User: The target is a PTS EIIA type-2 domain-containing protein from unclassified Candidatus Omnitrophota.

Target sequence: MQARLSDFFKKDFCSLDLKAATKEGAIREIAALLSKSGKLKDNERFVSDLLGKWRHNPGCFDKKTAIAHSLSESVDGLVAGFGRSKNGIDFNAPDCEKANLVFLIGANPRDLDIYLVMLAKLSKLLSEEFFRRELSSAVTHSEIISIIKRFEVR

Starting minibinder, the initial template: MSKEIIKEKIYEILKEVFGDLSPEELEAFENNFPKNFAETKDELEVDEVFVSVTKEFVKIAKKQ

Co-folded model of the target and the binder:
């Protein structure tokens, strides 16, 4: 009935070992996974929308975590992806630690309501240290999804 | 979409996700809304306002 994070985060859209060191590289890696969803009409436009995101928020969230997010006409509905980096991704912000956990959320503008709900739900979970530690310690893609499911229903 | 309609939408979503808002959360909501609205009133500006308010809510939770 209510939309859940686990309705959109799927094993195929997760990376446990991002190769990139930069914001652009990480976004491109995760977007490439999301292209398998069939929900991206124009992959390059989607990446461009994410990279051109608002003037003063580089996507860094807190606690070595980043949420790259954008409304995009190139998305059918909502897509959600995840990537983990051992060495961290530089999101190019003065007050931002390198991100070890990177989330990507995109949605069509007509799906604004569910987009905002998903961002708020994700932000709430990421405020919890134990959630971040569980994601960092996961060994399989299935574990990432199981962690999200377990924490969102509490 | 008018500023007031957007504000109501954001308030209801935050309430849905965070539950009944504390006095501190209500103050954060009010203080971070309309300050971040530019004259260009598109969905991207709504996104930016929403993230700003949500980040303040997360800071309040971290005070525990």
């Amino acid at each position: 009935m209510q939309a859940r994070l686990s309705d959109f985060f799927k094993k195929d859209f997760c990376s446990l070992d991002l190769k990139a060191a930069t914001k652009e590289g990480a976004i491109r890696e995760i977007a490439a996974l999301l292209s398998k969803s069939g929900k991206l009409k124009d992959n390059e436009r989607f990446v461009s929308d994410l990279l051109g995101k608002w003037r003063h928020n580089p996507g860094c969230f807190d606690k070595k975590t980043a949420i790259a997010h954008s409304l995009s006409e190139s998305v059918d509905g909502l897509v959600a992806g995840f990537g983990r980096s051992k060495n961290g991704i530089d999101f190019n912000a003065p007050d931002c630690e390198k991100a070890n956990l990177v989330f990507l959320i995109g949605a069509n503008p007509r799906d604004l309501d569910i987009y905002l709900v998903m961002l708020a739900k994700l932000s709430k979970l990421l405020s919890e240290e134990f959630f971040r530690r569980e994601l960092s310690s996961a060994v399989t893609h299935s574990e990432i999804i199981s962690i999200i499911k377990r924490f969102e229903v509490r | 979409m008018s500023k007031e309609i957007i504000k109501e939408k954001i308030y209801e979503i935050l309430k849905e996700v965070f539950g009944d808002l504390s006095p501190e959360e209500l103050e954060a909501f009010e203080n971070n809304f309309p300050k971040n609205f530019a004259e260009t009133k598109d969905e991207l500006e709504v996104d930016e306002v929403f993230v700003s308010v949500t980040k303040e809510f997360v800071k309040i939770a971290k005070k525990q």

All structures and binding effects here are computed estimates, untested by experiment.

In the first trial, does the binder attach better after Thr54Ser?

Advisor: No, it is predicted to attach less well. Binder Thr54, in helix 3, grazes target Ala120 and Ser123. Serine lacks its methyl group, and the complex no longer models reliably, which such light contacts hardly explain. The template stays.

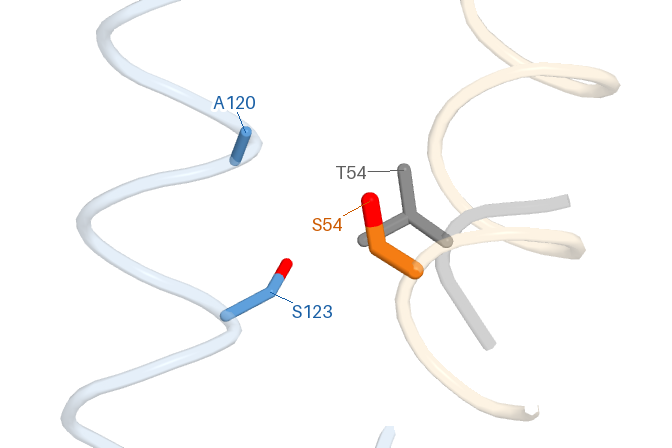
Thr54Ser near target Ala120 and Ser123, with the old side chain gray, the new one orange and target residues blue. Here and below, any dashes link polar atoms that lie close in one sampled model; a bond that most other predictions lack is treated as absent in the text.

User: Should Lys9Arg, Val17Glu, Ala38Trp and Glu48Leu go into affinity maturation?

Advisor: No, together they are predicted to undermine binding, with no dependable pose. In binder helix 1, Lys9 pairs with target Asp113, and Val17 rests against target Ala120, Lys121 and Lys124. Loop residue Ala38 has no steady contact, and Glu48 in helix 3 has very little. Charge at the snug Val17 site may be costly, but no replacement is isolated.

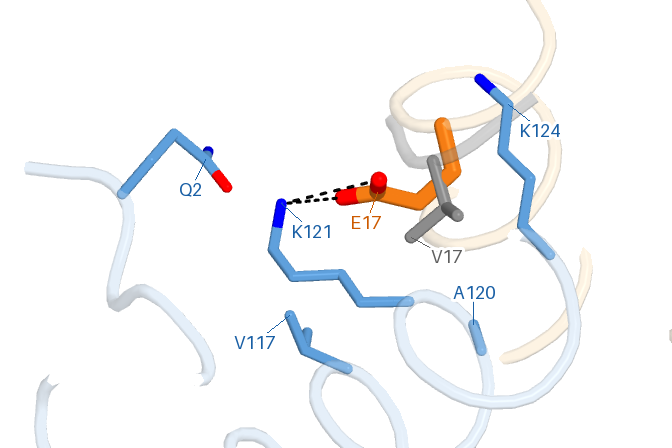
Val17Glu with target Ala120, Lys121 and Lys124.

User: Would a variant with Lys9Asn and Glu48Tyr lose grip?

Advisor: No, its predicted grip stays about the same. Binder Asn9 hydrogen-bonds to target Asp113, perhaps compensating for the lost salt bridge. Tyr48 finds no steady partner, whereas the glutamate brushed target Lys53 and Arg55. The template is unchanged.

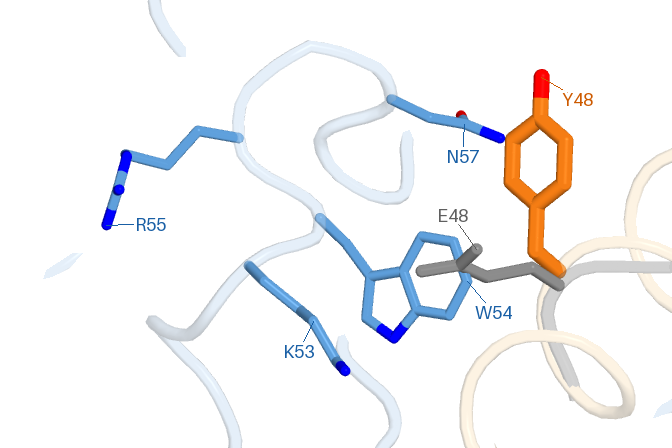
Glu48Tyr near target Lys53 and Arg55.

User: Does Glu48Asp hurt or help?

Advisor: Neither, by prediction. The shorter acid forms a salt bridge with target Lys53, and binder Glu16 gains a hydrogen bond to target Gln2. These contacts bring no clear benefit, so the replacement is not kept.

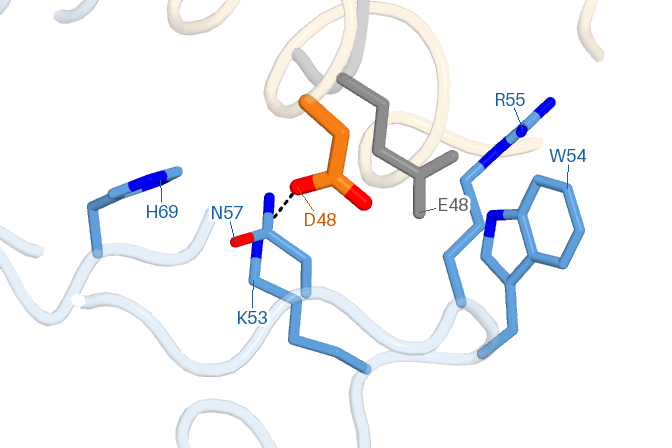
Glu48Asp near target Lys53, Asn57 and His69.

User: Does Lys9His strengthen, weaken or preserve binding?

Advisor: It weakens it, by this estimate, and the binder's placement becomes uncertain. Histidine is mostly uncharged, and its rigid ring may meet target Asp113 less readily than lysine or asparagine does.

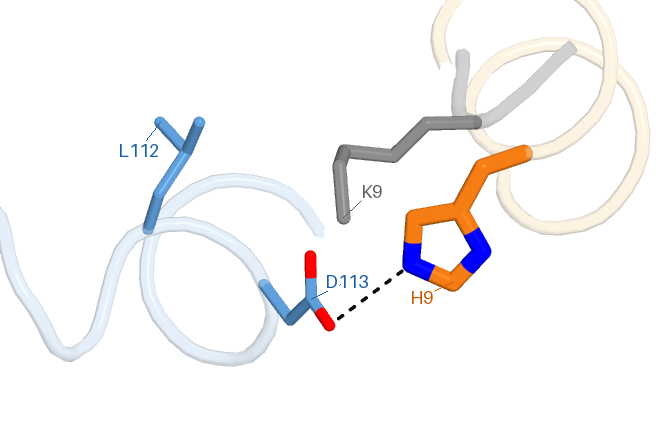
Lys9His beside target Leu112 and Asp113.

User: Suppose Ile13His were present. Would this be a poorer binder?

Advisor: Yes, a poorer one in the prediction, with no reliable docking. Binder Ile13, in helix 1, lies against target Leu116 and Val117. A broad polar ring probably fits that greasy helical surface badly.

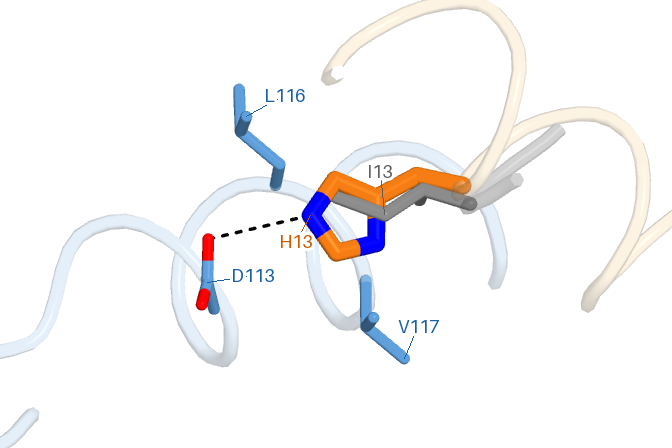
Ile13His facing target Leu116 and Val117.

User: Does it attach better with Lys9Gly, Glu43Arg, Leu44Val and Val51Asn?

Advisor: No, predicted attachment is weaker and the pose unresolved. Glycine removes the salt bridge to target Asp113. In binder helix 3, Glu43 touches target Leu71 and Pro109, Leu44 skims target Lys53, Ser70 and Leu71, and Val51 meets target Trp54 and His69. Losing nonpolar contact at 51 could contribute, but the effects cannot be separated.

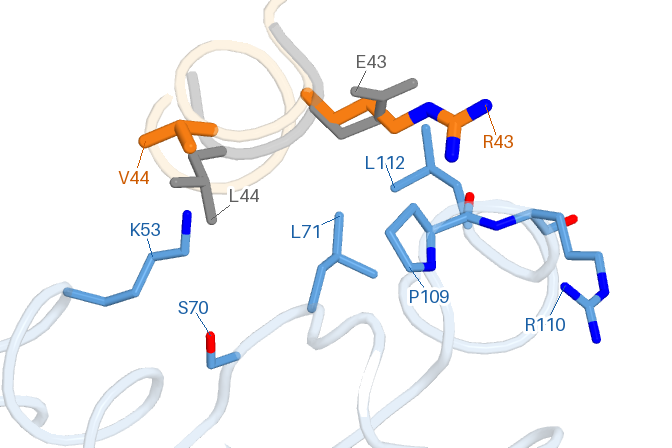
Glu43Arg and Leu44Val near target Lys53, Leu71 and Pro109.

User: Should Ile13Thr and Phe50Thr go into affinity maturation?

Advisor: Yes, they are predicted to boost binding greatly, and this variant becomes the template. Binder Thr13 keeps the contacts with target Leu116 and Val117. In helix 3, Thr50 still touches target Ala120 but gives up the phenylalanine's contact with Leu116.

The pose shifts. Binder Lys9 now reaches target Leu112, Glu16 reaches target Val117, and Val46 reaches target Leu116, while Val17 loses its backbone hydrogen bond to target Lys124. Smaller side chains may let the helices seat better, though neither replacement can be credited alone.

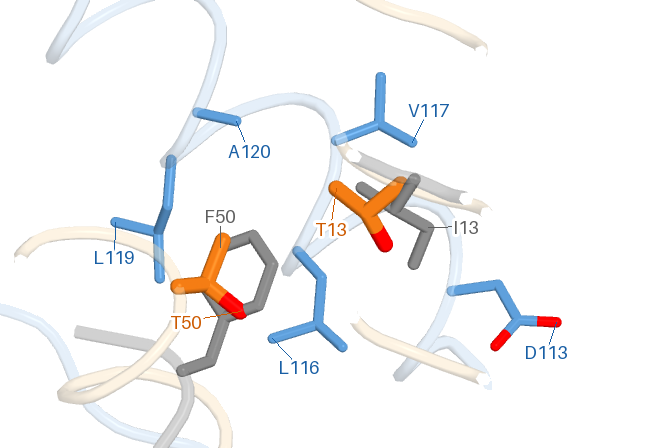
Ile13Thr and Phe50Thr against target Leu116, Val117 and Ala120.

User: Would Val17Gln, Glu43Phe, Val51Ile and Lys55Ile loosen its grip?

Advisor: Yes, the predicted grip loosens sharply, leaving no trustworthy pose. In the template, Val17 sits on target Ala120 and Lys121, and Glu43 has no steady partner. Val51 and Lys55, in helix 3, touch target Phe61, with Lys55 also hydrogen-bonding to its backbone. Isoleucine's side chain cannot make that bond, and glutamine adds polarity at 17. Either might matter.

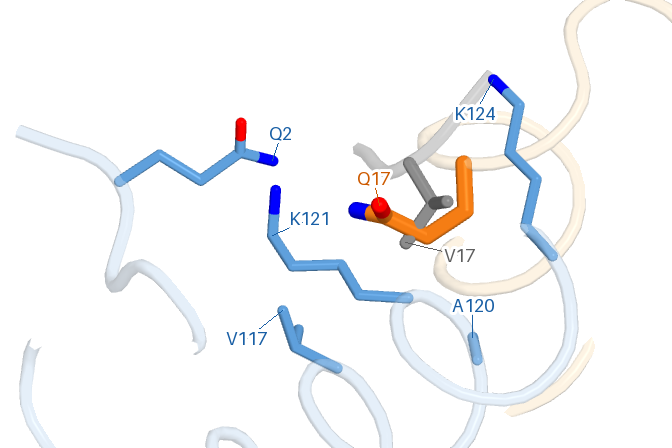
Val17Gln near target Ala120 and Lys121.

User: Do Val17Tyr and Phe18Asn hurt or help?

Advisor: They hurt badly, by prediction, and no clear binding mode remains. Tyrosine may crowd target Ala120 and Lys121. Next door in binder helix 1, asparagine removes the ring lying against target Lys124. Their shares of the loss are unknown.

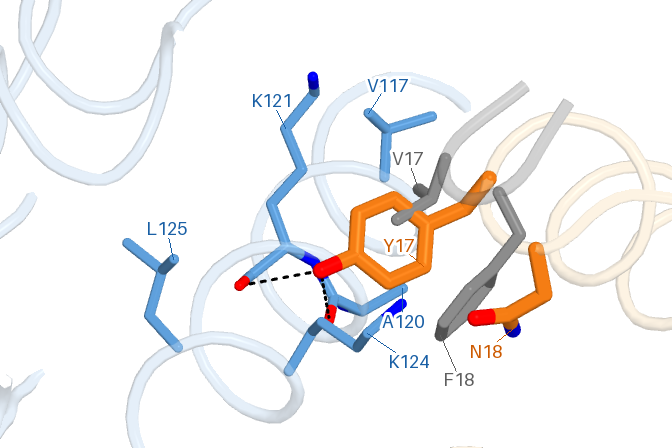
Val17Tyr and Phe18Asn near target Ala120, Lys121 and Lys124.

User: What is your estimate for Lys9Tyr?

Advisor: It greatly weakens predicted binding, and the docking is unreliable. Binder Lys9 lays its chain against target Leu112 and pairs its charge with Asp113. Tyrosine is neutral and bulky, and as with histidine, a ring seems ill suited here.

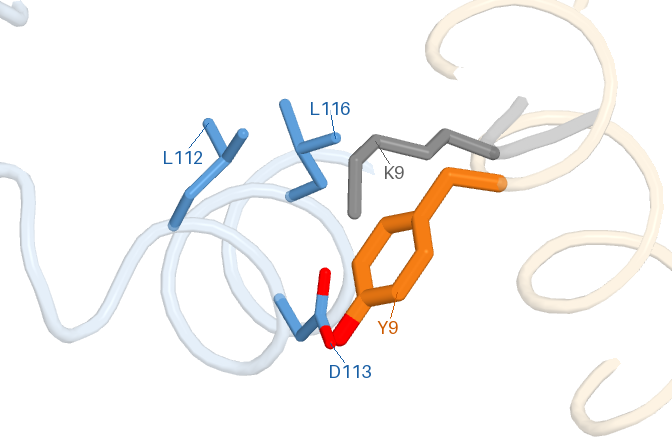
Lys9Tyr laid onto the template's pose, beside target Leu112 and Asp113.

User: Would Ala38Glu, Glu45Tyr, Val46Ile and Thr54Ser make a poorer binder?

Advisor: Yes, a far poorer one is predicted, without a settled pose. Binder Ala38 and Glu45 have no steady target contact. Val46 touches target Leu116, and Thr54 now nestles against target Ala120, Ser123 and Lys124. Serine at 54 is a plausible suspect, since it fared worse alone in the starting design.

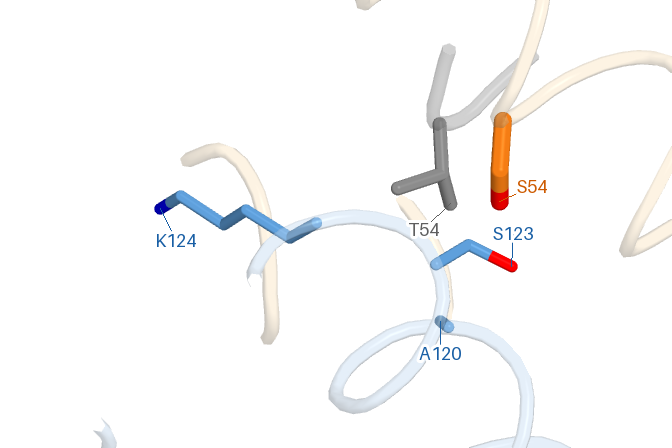
Thr54Ser with target Ala120, Ser123 and Lys124.

User: Does it attach better with Met1Phe, Thr13Ile, Glu48Asp and Lys55Gln?

Advisor: No, it is predicted to attach less well. At the binder's N-terminus, Phe1 makes fuller contact with target Leu112. Ile13 still meets target Leu116 and Val117, and Gln55 keeps the backbone hydrogen bond to target Phe61. Asp48 retains the template's salt bridge to target Lys53 and adds hydrogen bonds to Asn57 and His69. These contacts do not explain the decline, and the template stays.

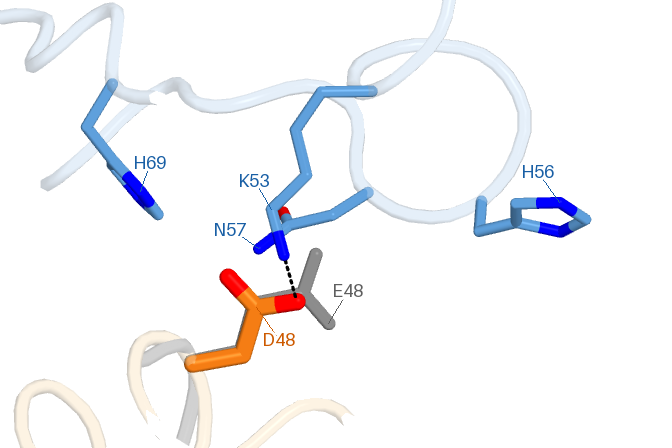
Glu48Asp with target Lys53, Asn57 and His69.

User: Should Glu16Met go into affinity maturation?

Advisor: No, it is predicted to undermine binding severely, leaving the pose in doubt. Binder Glu16, in helix 1, touches target Gln2 and Val117. Methionine is similar in length but uncharged, which suggests this site favors a polar or acidic tip.

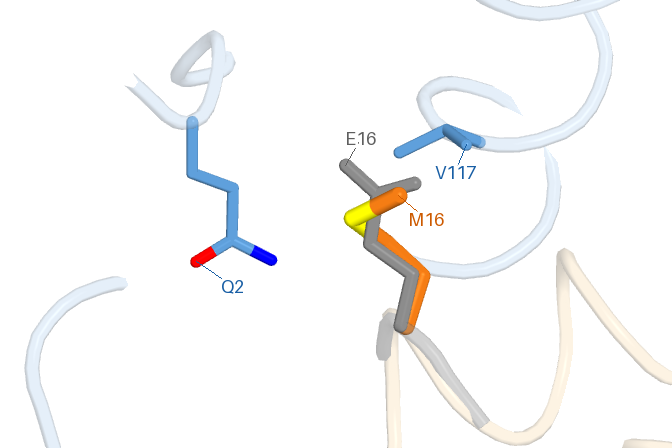
Glu16Met laid onto the template's pose, near target Gln2 and Val117.

User: Would Phe18His with Lys55Tyr lose grip?

Advisor: Yes, its modeled grip loosens. Binder His18 still touches target Lys124. Tyr55 contacts target Phe61 and Ser127 but loses the hydrogen bond to the Phe61 backbone. Farther along helix 3, Val58 loses contact with target Lys124, and Lys62 loses its bond to the backbone of target Ser127. That end of the helix may be less well anchored.

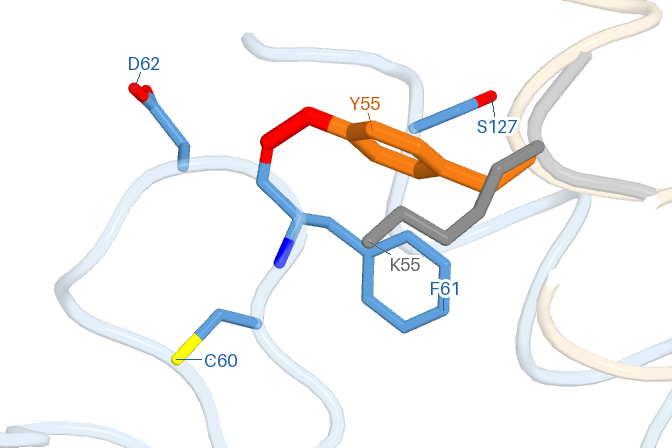
Lys55Tyr with target Phe61 and Ser127.

User: Do Thr13His and Lys55Tyr hurt or help?

Advisor: They are predicted to hurt greatly, with no credible pose. Histidine again faces target Leu116 and Val117, and tyrosine displaces the lysine that bonds to target Phe61. Histidine at 13 was unfavorable alone earlier, so it probably contributes.

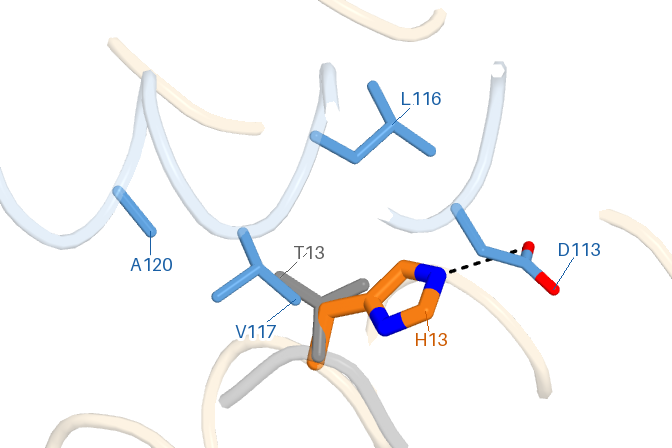
Thr13His near target Leu116 and Val117.

User: Does Val51Ile alone strengthen, weaken or preserve binding?

Advisor: It strengthens it, by this estimate, and becomes the template. Binder Val51 touches target Phe61, while Ile51 also reaches target His69 and Leu119. The extra carbon seems to fill a largely nonpolar recess between the target's strands and helix, a benefit that was not apparent in the earlier combination.

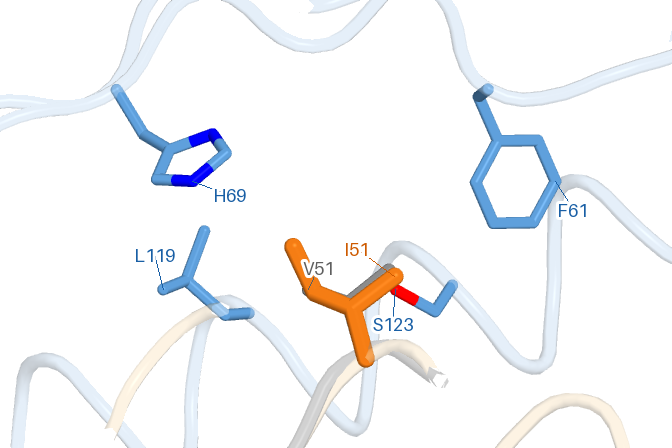
Val51Ile among target Phe61, His69 and Leu119.

User: Suppose Phe33Ile, Leu44Ala, Val46Ile and Glu48Asp were present. Would it be a poorer binder?

Advisor: No, a better one by prediction, and all are carried forward. Binder Ile46 adds target Leu112 to the existing Leu116 contact. In this template Glu48 hydrogen-bonds to target Asn57, and Asp48 keeps that bond while engaging target Lys53 and His69.

Loop position 33 has no steady target contact before or after. The Leu44 backbone bond to target Lys53 disappears, as does the Thr50 contact with target Ala120. The added contacts may outweigh these losses, but individual credit is uncertain, and Glu48Asp alone was neutral in the starting design.

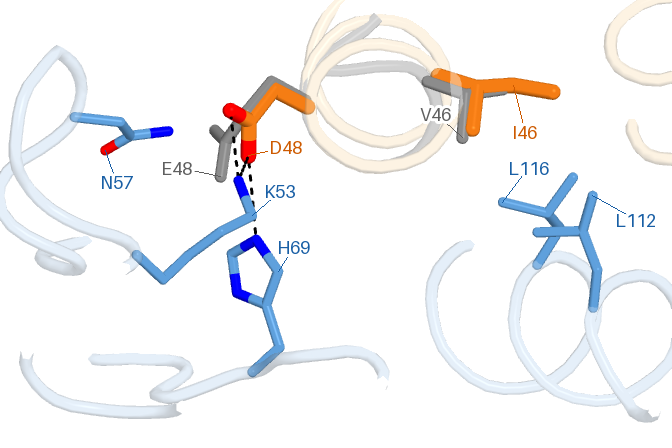
Glu48Asp and Val46Ile with target Lys53, Asn57, His69, Leu112 and Leu116.

User: Which design is best overall, and what does this target want?

Advisor: That last template is best, with a confidently modeled interface and far better predicted binding than the start. It carries Ile13Thr, Phe33Ile, Leu44Ala, Val46Ile, Glu48Asp, Phe50Thr and Val51Ile.

Final sequence: MSKEIIKEKIYETLKEVFGDLSPEELEAFENNIPKNFAETKDEAEIDDVTISVTKEFVKIAKKQ

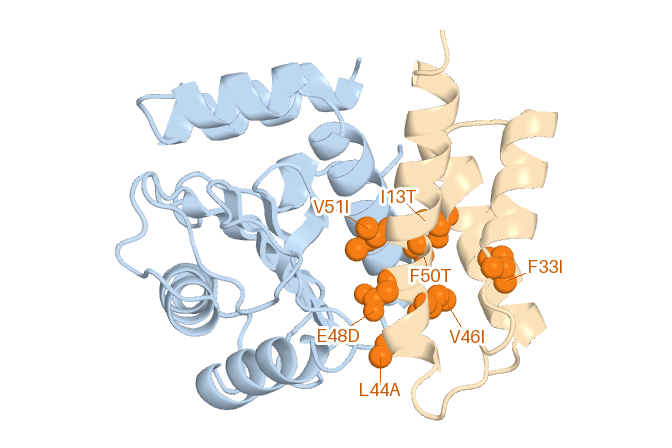
The final complex, with the target pale blue, the binder pale orange and side chains that differ from the start as orange spheres.

The predictions favor compact, branched side chains along the target helix running from Leu112 to Ser127: binder Thr13, Val17, Ile46, Thr54 and Val58. Threonines at 13 and 50 are favored as a pair. Binder Ile51 fills the space by target Phe61, His69 and Leu119, and Phe18 covers target Lys124.

Around these, the models favor well-matched polar groups. Binder Lys9 pairs with target Asp113, and Glu16 sits by target Val117. Binder Asp47 and Asp48 engage target Lys53 and His69, with hydrogen bonds to target Tyr115 and Asn57 respectively. Binder Lys55 and Lys62 bond to the target backbone at Phe61 and Ser127.

The clearest things to avoid are histidine or tyrosine at binder position 9, histidine at 13, methionine at 16 and serine at 54, each predicted to weaken binding alone. Polar or bulky residues at 17 and tyrosine at 55 also look unfavorable, though that evidence comes only from combined replacements.